Engineer: The target is an XRE family transcriptional regulator, with this sequence: MKTAIDERILSLPRYLKKNGKIKRIQEFYDEVGISKQRFNKIKKQDISDINAHFTVEQIHKIGKAYDIDFNWIFGRADAEIKTKSKQ

The starting nanobody, numbered sequentially along its chain, is: QVQLQESGGGLEQPGGSLRLSCATSGVISDLDVIGWYRQAPGKQRELVATFIDEDTAYYADFVEGRFTISRDNAKNTVYLQMNGLRPEDTAVYYCHARLRSPGLPRALHYWGQGTQVTVSS

Folding the sequences together gives this model.
Amino acid sequence: MKTAIDERILSLPRYLKKNGKIKRIQEFYDEVGISKQRFNKIKKQDISDINAHFTVEQIHKIGKAYDIDFNWIFGRADAEIKTKSKQ
Amino acid sequence: QVQLQESGGGLEQPGGSLRLSCATSGVISDLDVIGWYRQAPGKQRELVATFIDEDTAYYADFVEGRFTISRDNAKNTVYLQMNGLRPEDTAVYYCHARLRSPGLPRALHYWGQGTQVTVSS
Repeated sequence: MKTAIDERILSLPRYLKKNGKIKRIQEFYDEVGISKQRFNKIKKQDISDINAHFTVEQIHKIGKAYDIDFNWIFGRADAEIKTKSKQ
Repeated sequence: QVQLQESGGGLEQPGGSLRLSCATSGVISDLDVIGWYRQAPGKQRELVATFIDEDTAYYADFVEGRFTISRDNAKNTVYLQMNGLRPEDTAVYYCHARLRSPGLPRALHYWGQGTQVTVSS
């Protein structure tokens, strides 16, 4: 069973790499405290019958480490991936 | 929009081999997953093999080591090497891609037109 939270987090490693926030996807796994194997297990939830999800601690680490708006992570319809930056 | 074009299907004898190719219009390393499904007449489409990241492949149990998925990122192409073909492998084989992005409410799925593989009994 996939959730909006899982879907949004699963989209992050590639996005962060393309935006220069990380150089390799492994940096995301290390920062979050998740193994590649566990991340891929969550990723397989819509191509297999697997029930795995990100933990609250992992969600918190993601938002803090990469300055991601928690309202976006939790699926608020009008939230943007990042809080508007101070200029 | 990702477009997928399969090729390499055909008629084979049991025990034979075929190599399927899937050319993509997009950058294959940008895709969340890319791989192969198949559908025999009157059956549901089923996963055959797929990459779930750049160097990790997932295979359906029925493959039993007979098929190998591979990719060439420079050519934006994914391949399915099919060895030890059996009559029950007869199906239309579809290339499938999944795109996941923060700007999308959920993942997008793309399918090719399919290529027929027929293994005569």

Analyst: All structures and effects on binding here are computed, not measured.

Engineer: Does S29→R/D30→F in CDR1 send binding up, down, or leave it flat?

Analyst: Down, by prediction. The binder's D30 pairs with the target's K18 and hydrogen-bonds through its backbone to R14, which S29 only grazes. The variant cannot be placed reliably, but removing an acid and adding a base beside two positive residues is a plausible cause.

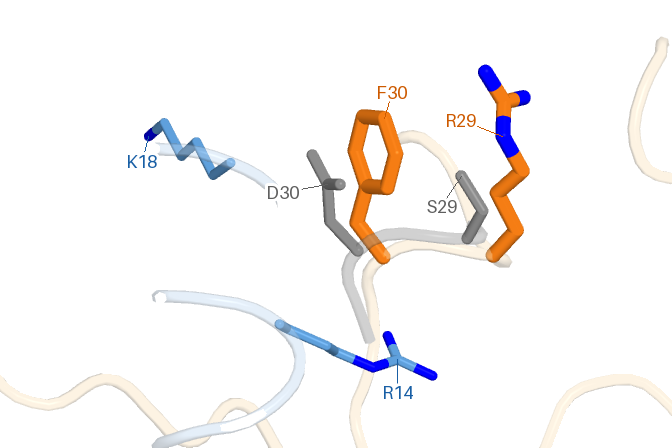
S29→R/D30→F near the target's R14 and K18, with old side chains gray, new ones orange and target residues blue. Throughout, dashed lines are the polar contacts of just the one model drawn; the text goes by what most predictions agree on, which may be fewer bonds.

Engineer: Evaluate V33→I/G103→F, in CDR1 and CDR3: better binder, worse, or equivalent?

Analyst: A better predicted binder, and the new running best. V33 only brushes the target's K43, whereas isoleucine rests against I47. G103 has no lasting contact, while phenylalanine meets the target's Y15 and I81. Both add hydrophobic contact, so either could be responsible.

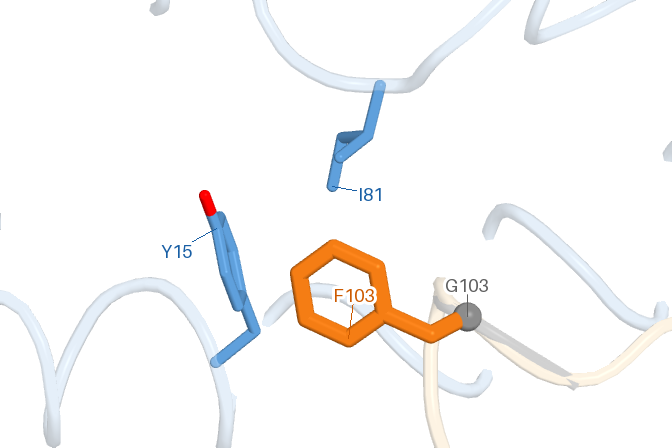
G103→F with the target's Y15 and I81.

Engineer: How would you describe the impact of D32→N/S101→T?

Analyst: Negative, in the prediction. CDR1's D32 holds the target's K43 by a salt bridge and a backbone hydrogen bond, and neutral asparagine keeps neither. In CDR3, position 101 skims the target's S11 either way. The lost charge is the likelier cause, though the binder's Y58, R98 and P102 also lose contacts.

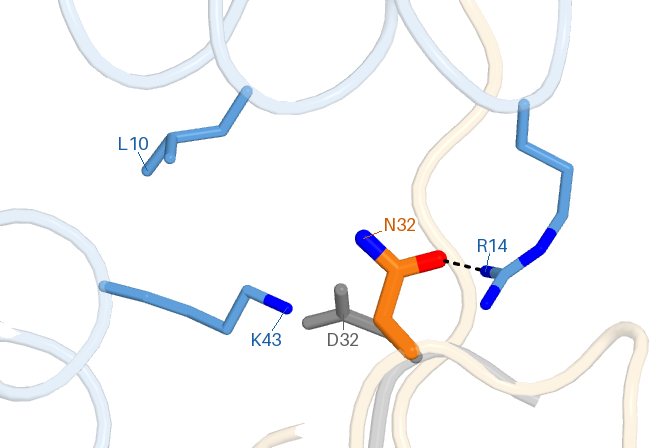
D32→N with the target's L10, R14 and K43.

Engineer: Up, down, or flat for L31→I/D32→T?

Analyst: Predicted to go sharply down. The binder's residue 31 keeps its backbone bond to the target's R14. T32 leans on R14 but gives up both links to K43, again suggesting that the acid matters.

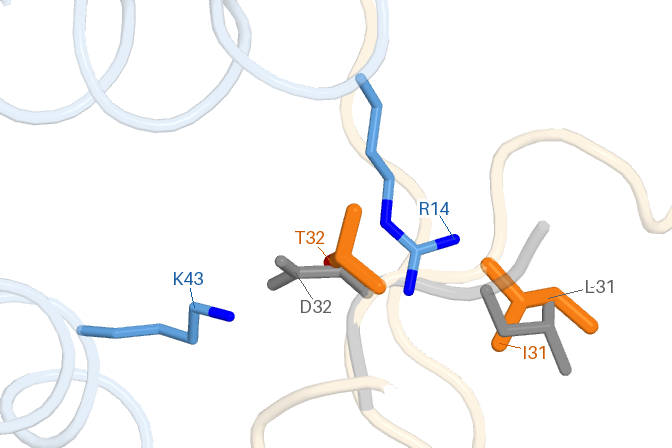
L31→I/D32→T with the target's R14 and K43.

Engineer: Is D53→E/F103→P better, worse, or equivalent?

Analyst: A much worse binder as modelled, with no dependable binding position. CDR2's D53 has a salt bridge to the target's K36 and a hydrogen bond to N40, which a longer acid may fit poorly. Proline also removes the ring lying against the target's Y15 and I81.

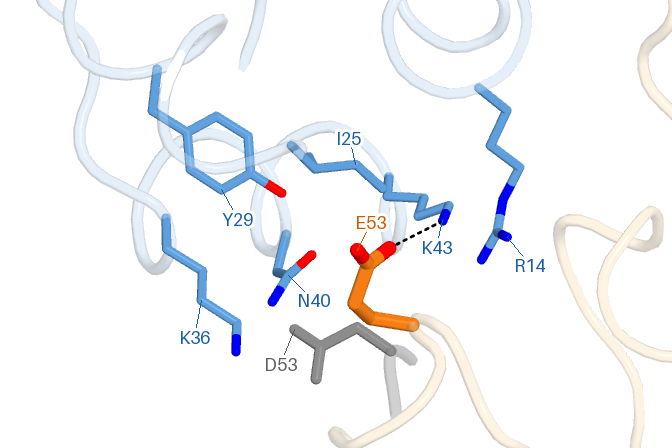
D53→E amid target residues including K36, N40 and K43.

Engineer: What impact does R98→L/A107→G have in CDR3?

Analyst: A positive one is predicted, and it becomes the running best. R98 bonds to the backbone of the target's K43 and pairs with D46; leucine simply lies against D46. Glycine drops a faint contact with the target's E7. The binder's D32 switches its salt bridge from K43 to R14, R100 loses its own to E7, and I33 and T50 gain packing. That packing may help, but the contacts offer no clear explanation.

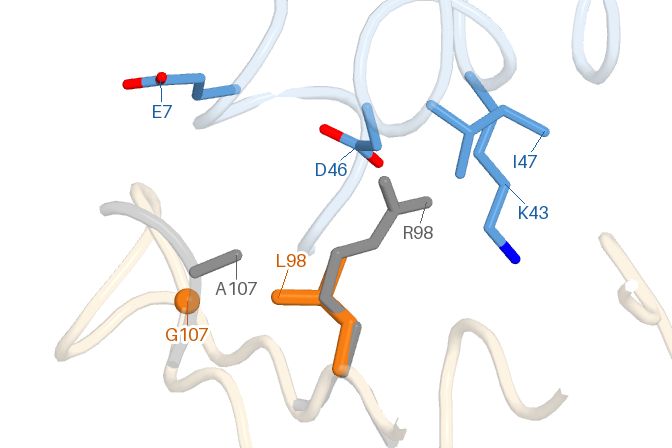
R98→L/A107→G with the target's E7, K43, D46 and I47.

Engineer: Which way does D30→N/T50→I move binding?

Analyst: The prediction is flat, so the running best stays. The binder's N30 keeps the backbone bond to the target's R14 but loses the K18 salt bridge. CDR2's position 50 touches the target's I47 either way. That bridge looks dispensable, unless the isoleucine compensates.

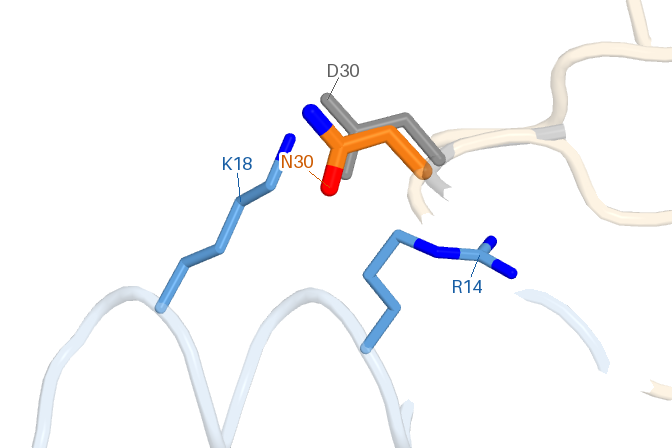
D30→N with the target's R14 and K18.

Engineer: How does D53→E/S101→L compare?

Analyst: It is a worse predicted binder. Glutamate abandons the target's K36 and N40 for a hydrogen bond to its Y29, so keeping the charge does not keep the partners. The binder's L101 makes only glancing contact, and F103 comes away from the target's Y15 and I81. Either loss could matter.

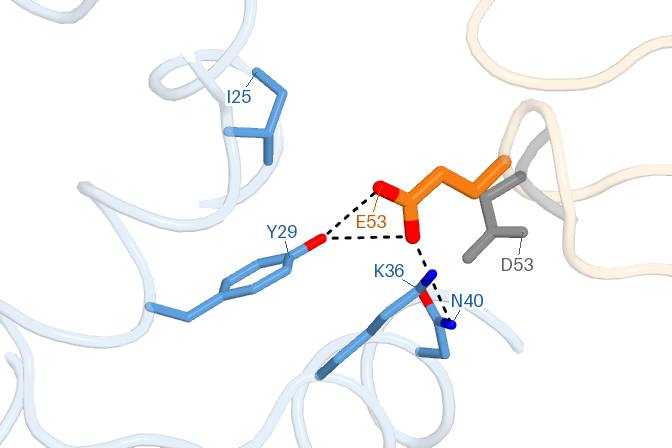
D53→E with the target's I25, Y29, K36 and N40.

Engineer: And the impact of I52→L/G107→P?

Analyst: Positive in the prediction, making it the running best. In CDR2, leucine keeps isoleucine's contacts with the target's N40 and K44 and the backbone bond to K43, and adds packing on K43. Proline reaches the target's E7 and may stiffen CDR3. The binder's D32 now has salt bridges to both R14 and K43, though it loses its backbone bond. Neither mutation can be credited alone.

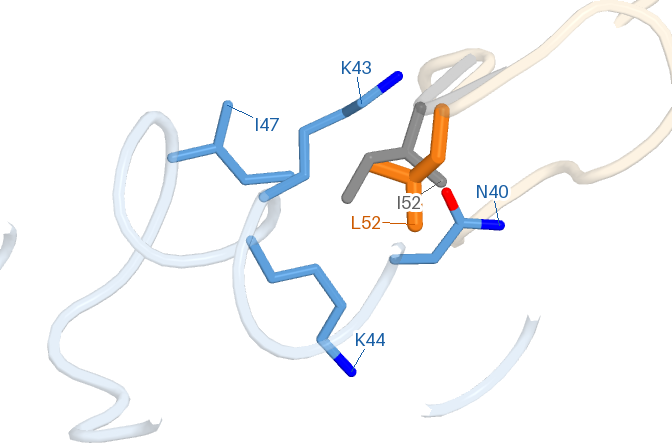
I52→L with the target's N40, K43, K44 and I47.

Engineer: Is binding up, down, or flat with P102→G/P107→W?

Analyst: Far down, by prediction, and the complex cannot be modelled with confidence. The binder's P102 nestles among the target's S11, Y15, W72 and I81, a patch glycine has no side chain to fill. Tryptophan may be too bulky beside the target's E7, and losing both prolines could loosen CDR3.

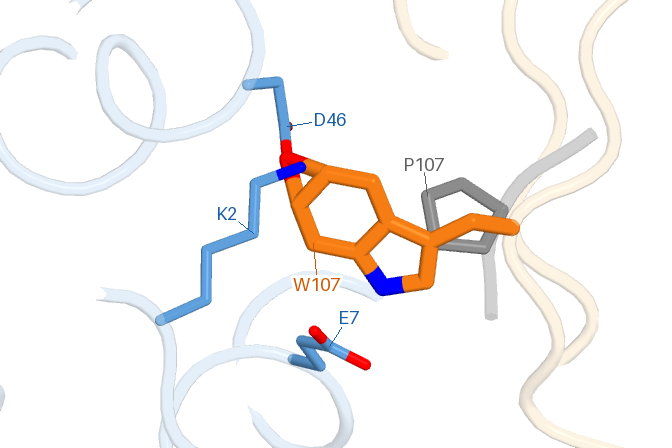
P107→W with the target's K2, E7 and D46.

Engineer: Evaluate Y58→E/L98→R.

Analyst: A worse binder is expected. CDR2's Y58 lies against the target's K44 and I47; glutamate gains a salt bridge to K44 but leaves I47. The binder's R98 recovers its bonds to K43 and D46, while D32 loses R14. These new charge pairs apparently do not repay what is lost.

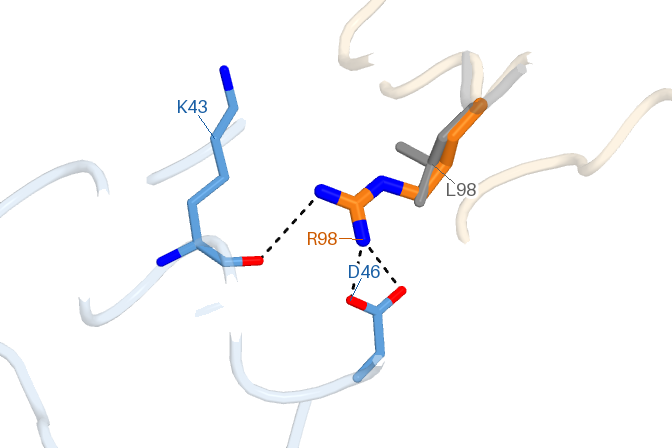
L98→R with the target's K43 and D46.

Engineer: What is the impact of L98→K/S101→P?

Analyst: Strongly negative, as computed. The binder's K98 pairs with the target's E7 and D46 but sits near the positive K2, and R100 loses D46 and approaches the positive K43. P101 has no steady contact. Crowded positive charge may be the trouble, though proline could also distort the loop.

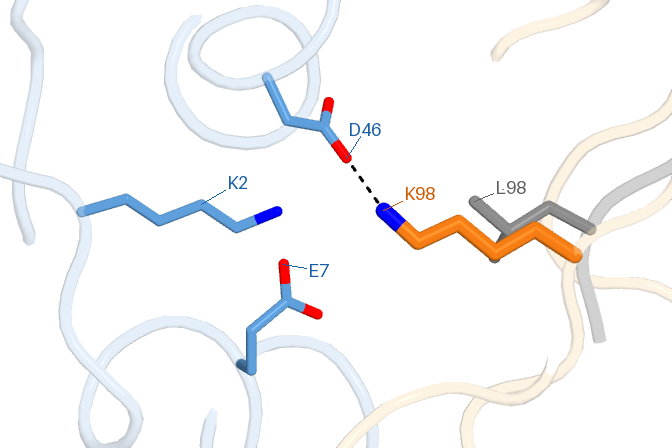
L98→K with the target's K2, E7 and D46.

Engineer: Up, down, or flat with T50→M/R100→I?

Analyst: Steeply down, in the prediction. CDR3's R100 forms salt bridges with the target's E7 and D46 while lying along L10 and S11. Isoleucine keeps only the latter two contacts. The binder's M50 gains packing on the target's K44 and I47, so the missing bridges seem the likelier cause.

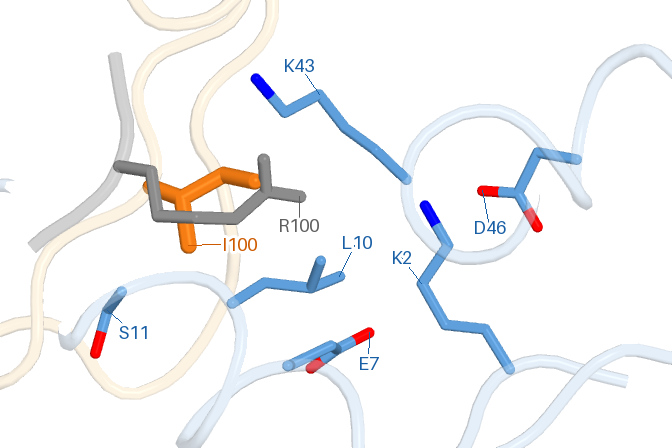
R100→I amid target residues including E7, L10, S11 and D46.

Engineer: Is D32→N/D53→Y a better, worse, or equivalent binder?

Analyst: Predicted to be much worse. The binder's N32 loses the salt bridges to the target's R14 and K43. Y53 trades K36 and N40 for contact with K43 and a hydrogen bond to D46. Removing two acids probably suits this basic surface badly.

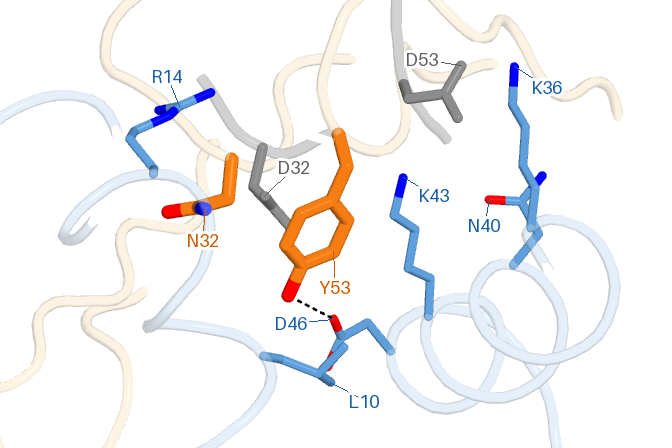
D32→N/D53→Y amid target residues including R14, K36, N40, K43 and D46.

Engineer: How would you describe L31→R/D53→S?

Analyst: Very negative in the prediction, with no trustworthy placement. The binder's L31 bonds through its backbone to the target's R14, so arginine there might be repelled. Serine cannot replace D53's salt bridge to the target's K36.

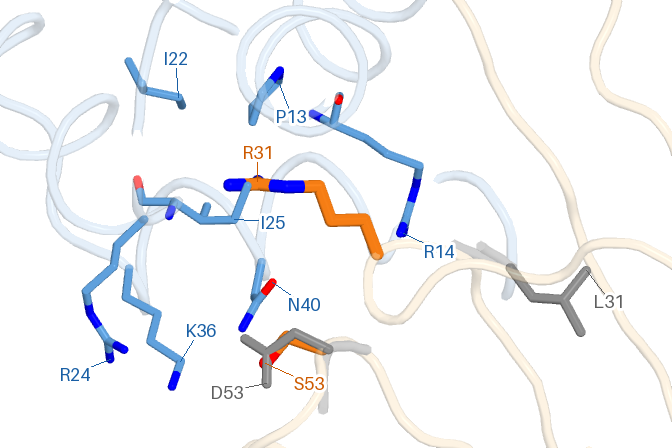
L31→R/D53→S laid onto the running best's pose, near target residues including R14, K36 and N40.

Engineer: Where does D30→P/P107→L take binding?

Analyst: A long way down, as modelled. The binder's P30 loses the target's K18, and L107 moves from E7 to D46. The binder's L31 also loses its backbone bond to R14, and D32 its bridge to K43. Since D30→N gave up K18 without apparent cost, a reshaped loop is the more plausible reason.

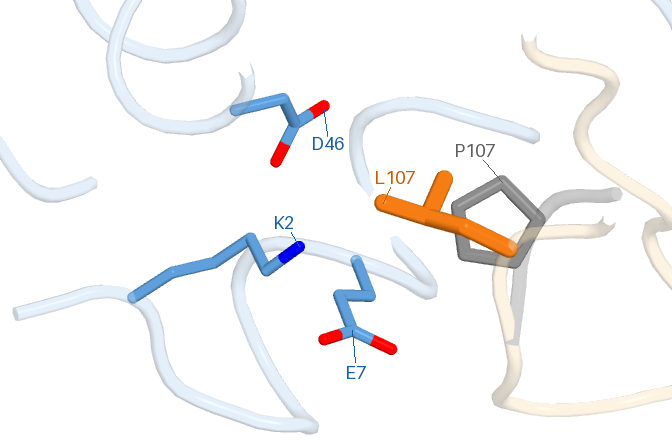
P107→L with the target's K2, E7 and D46.

Engineer: Evaluate S29→Y/R100→H.

Analyst: A worse predicted binder. In the running best, S29 has a backbone bond to the target's R14, which tyrosine loses. The binder's H100 keeps the packing and hydrogen-bonds to the target's E7 and D46, but these may be weaker substitutes for arginine's salt bridges.

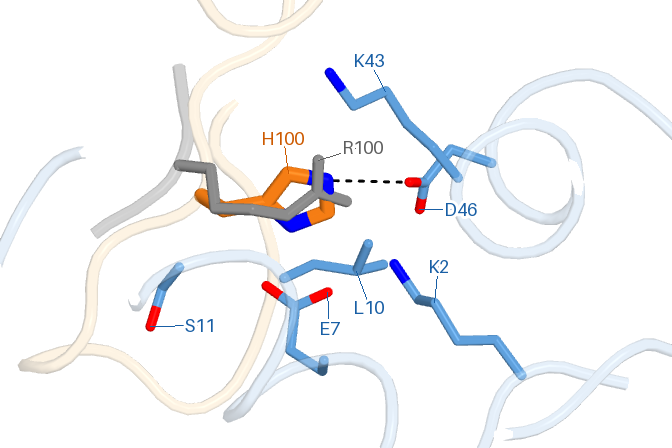
R100→H amid target residues including E7, L10, S11 and D46.

Engineer: What about the impact of D32→G/T56→V?

Analyst: Negative, by prediction. The binder's G32 loses both salt bridges, while CDR2's position 56 stays at the fringe of the target's K36 and N40. The binder's D53 picks up R14 but releases N40. The missing acid probably matters most, as every variant replacing D32 fares worse.

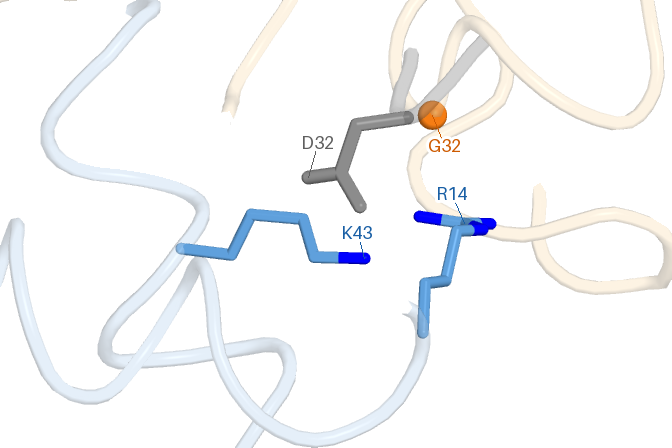
D32→G with the target's R14 and K43.

Engineer: Which design is best overall?

Analyst: The one carrying V33→I/I52→L/R98→L/G103→F/A107→P, with position 107 reached by way of glycine. It is predicted to bind far better than the start, with a confidently modelled interface: QVQLQESGGGLEQPGGSLRLSCATSGVISDLDIIGWYRQAPGKQRELVATFLDEDTAYYADFVEGRFTISRDNAKNTVYLQMNGLRPEDTAVYYCHALLRSPFLPRPLHYWGQGTQVTVSS

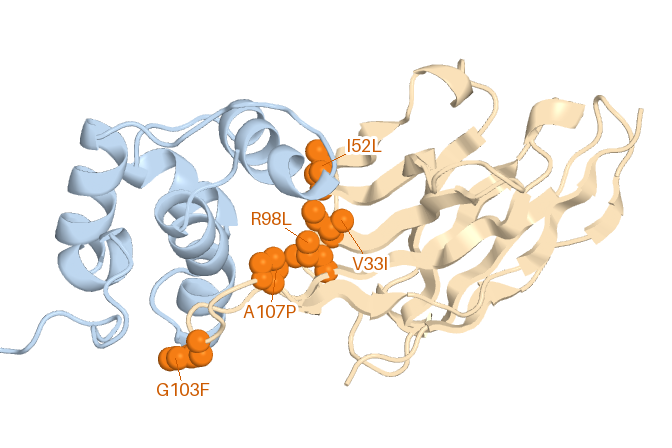
The final complex, with the target pale blue, the binder pale orange and side chains that differ from the start as orange spheres.

Engineer: What does this target want from a binder?

Analyst: The predictions favor aspartates facing its basic residues: the binder's D32 between the target's R14 and K43, and D53 at K36 and N40, where even glutamate fits less well. They favor arginine at binder position 100, bridging the target's E7 and D46, and CDR1 backbone bonds to R14.

Around those, they favor nonpolar contact: the binder's P102 and F103 at the target's Y15 patch, I33 and L52 against K43, Y58 on K44 and I47, L98 on D46, and P107 on E7. The acid at binder position 30 appears more negotiable.

They disfavor removing D32 or D53, adding positive charge to CDR1 near the target's R14 or at binder position 98, and replacing the prolines at 102 and 107. All mutations come in pairs, so these preferences for single positions remain inferences.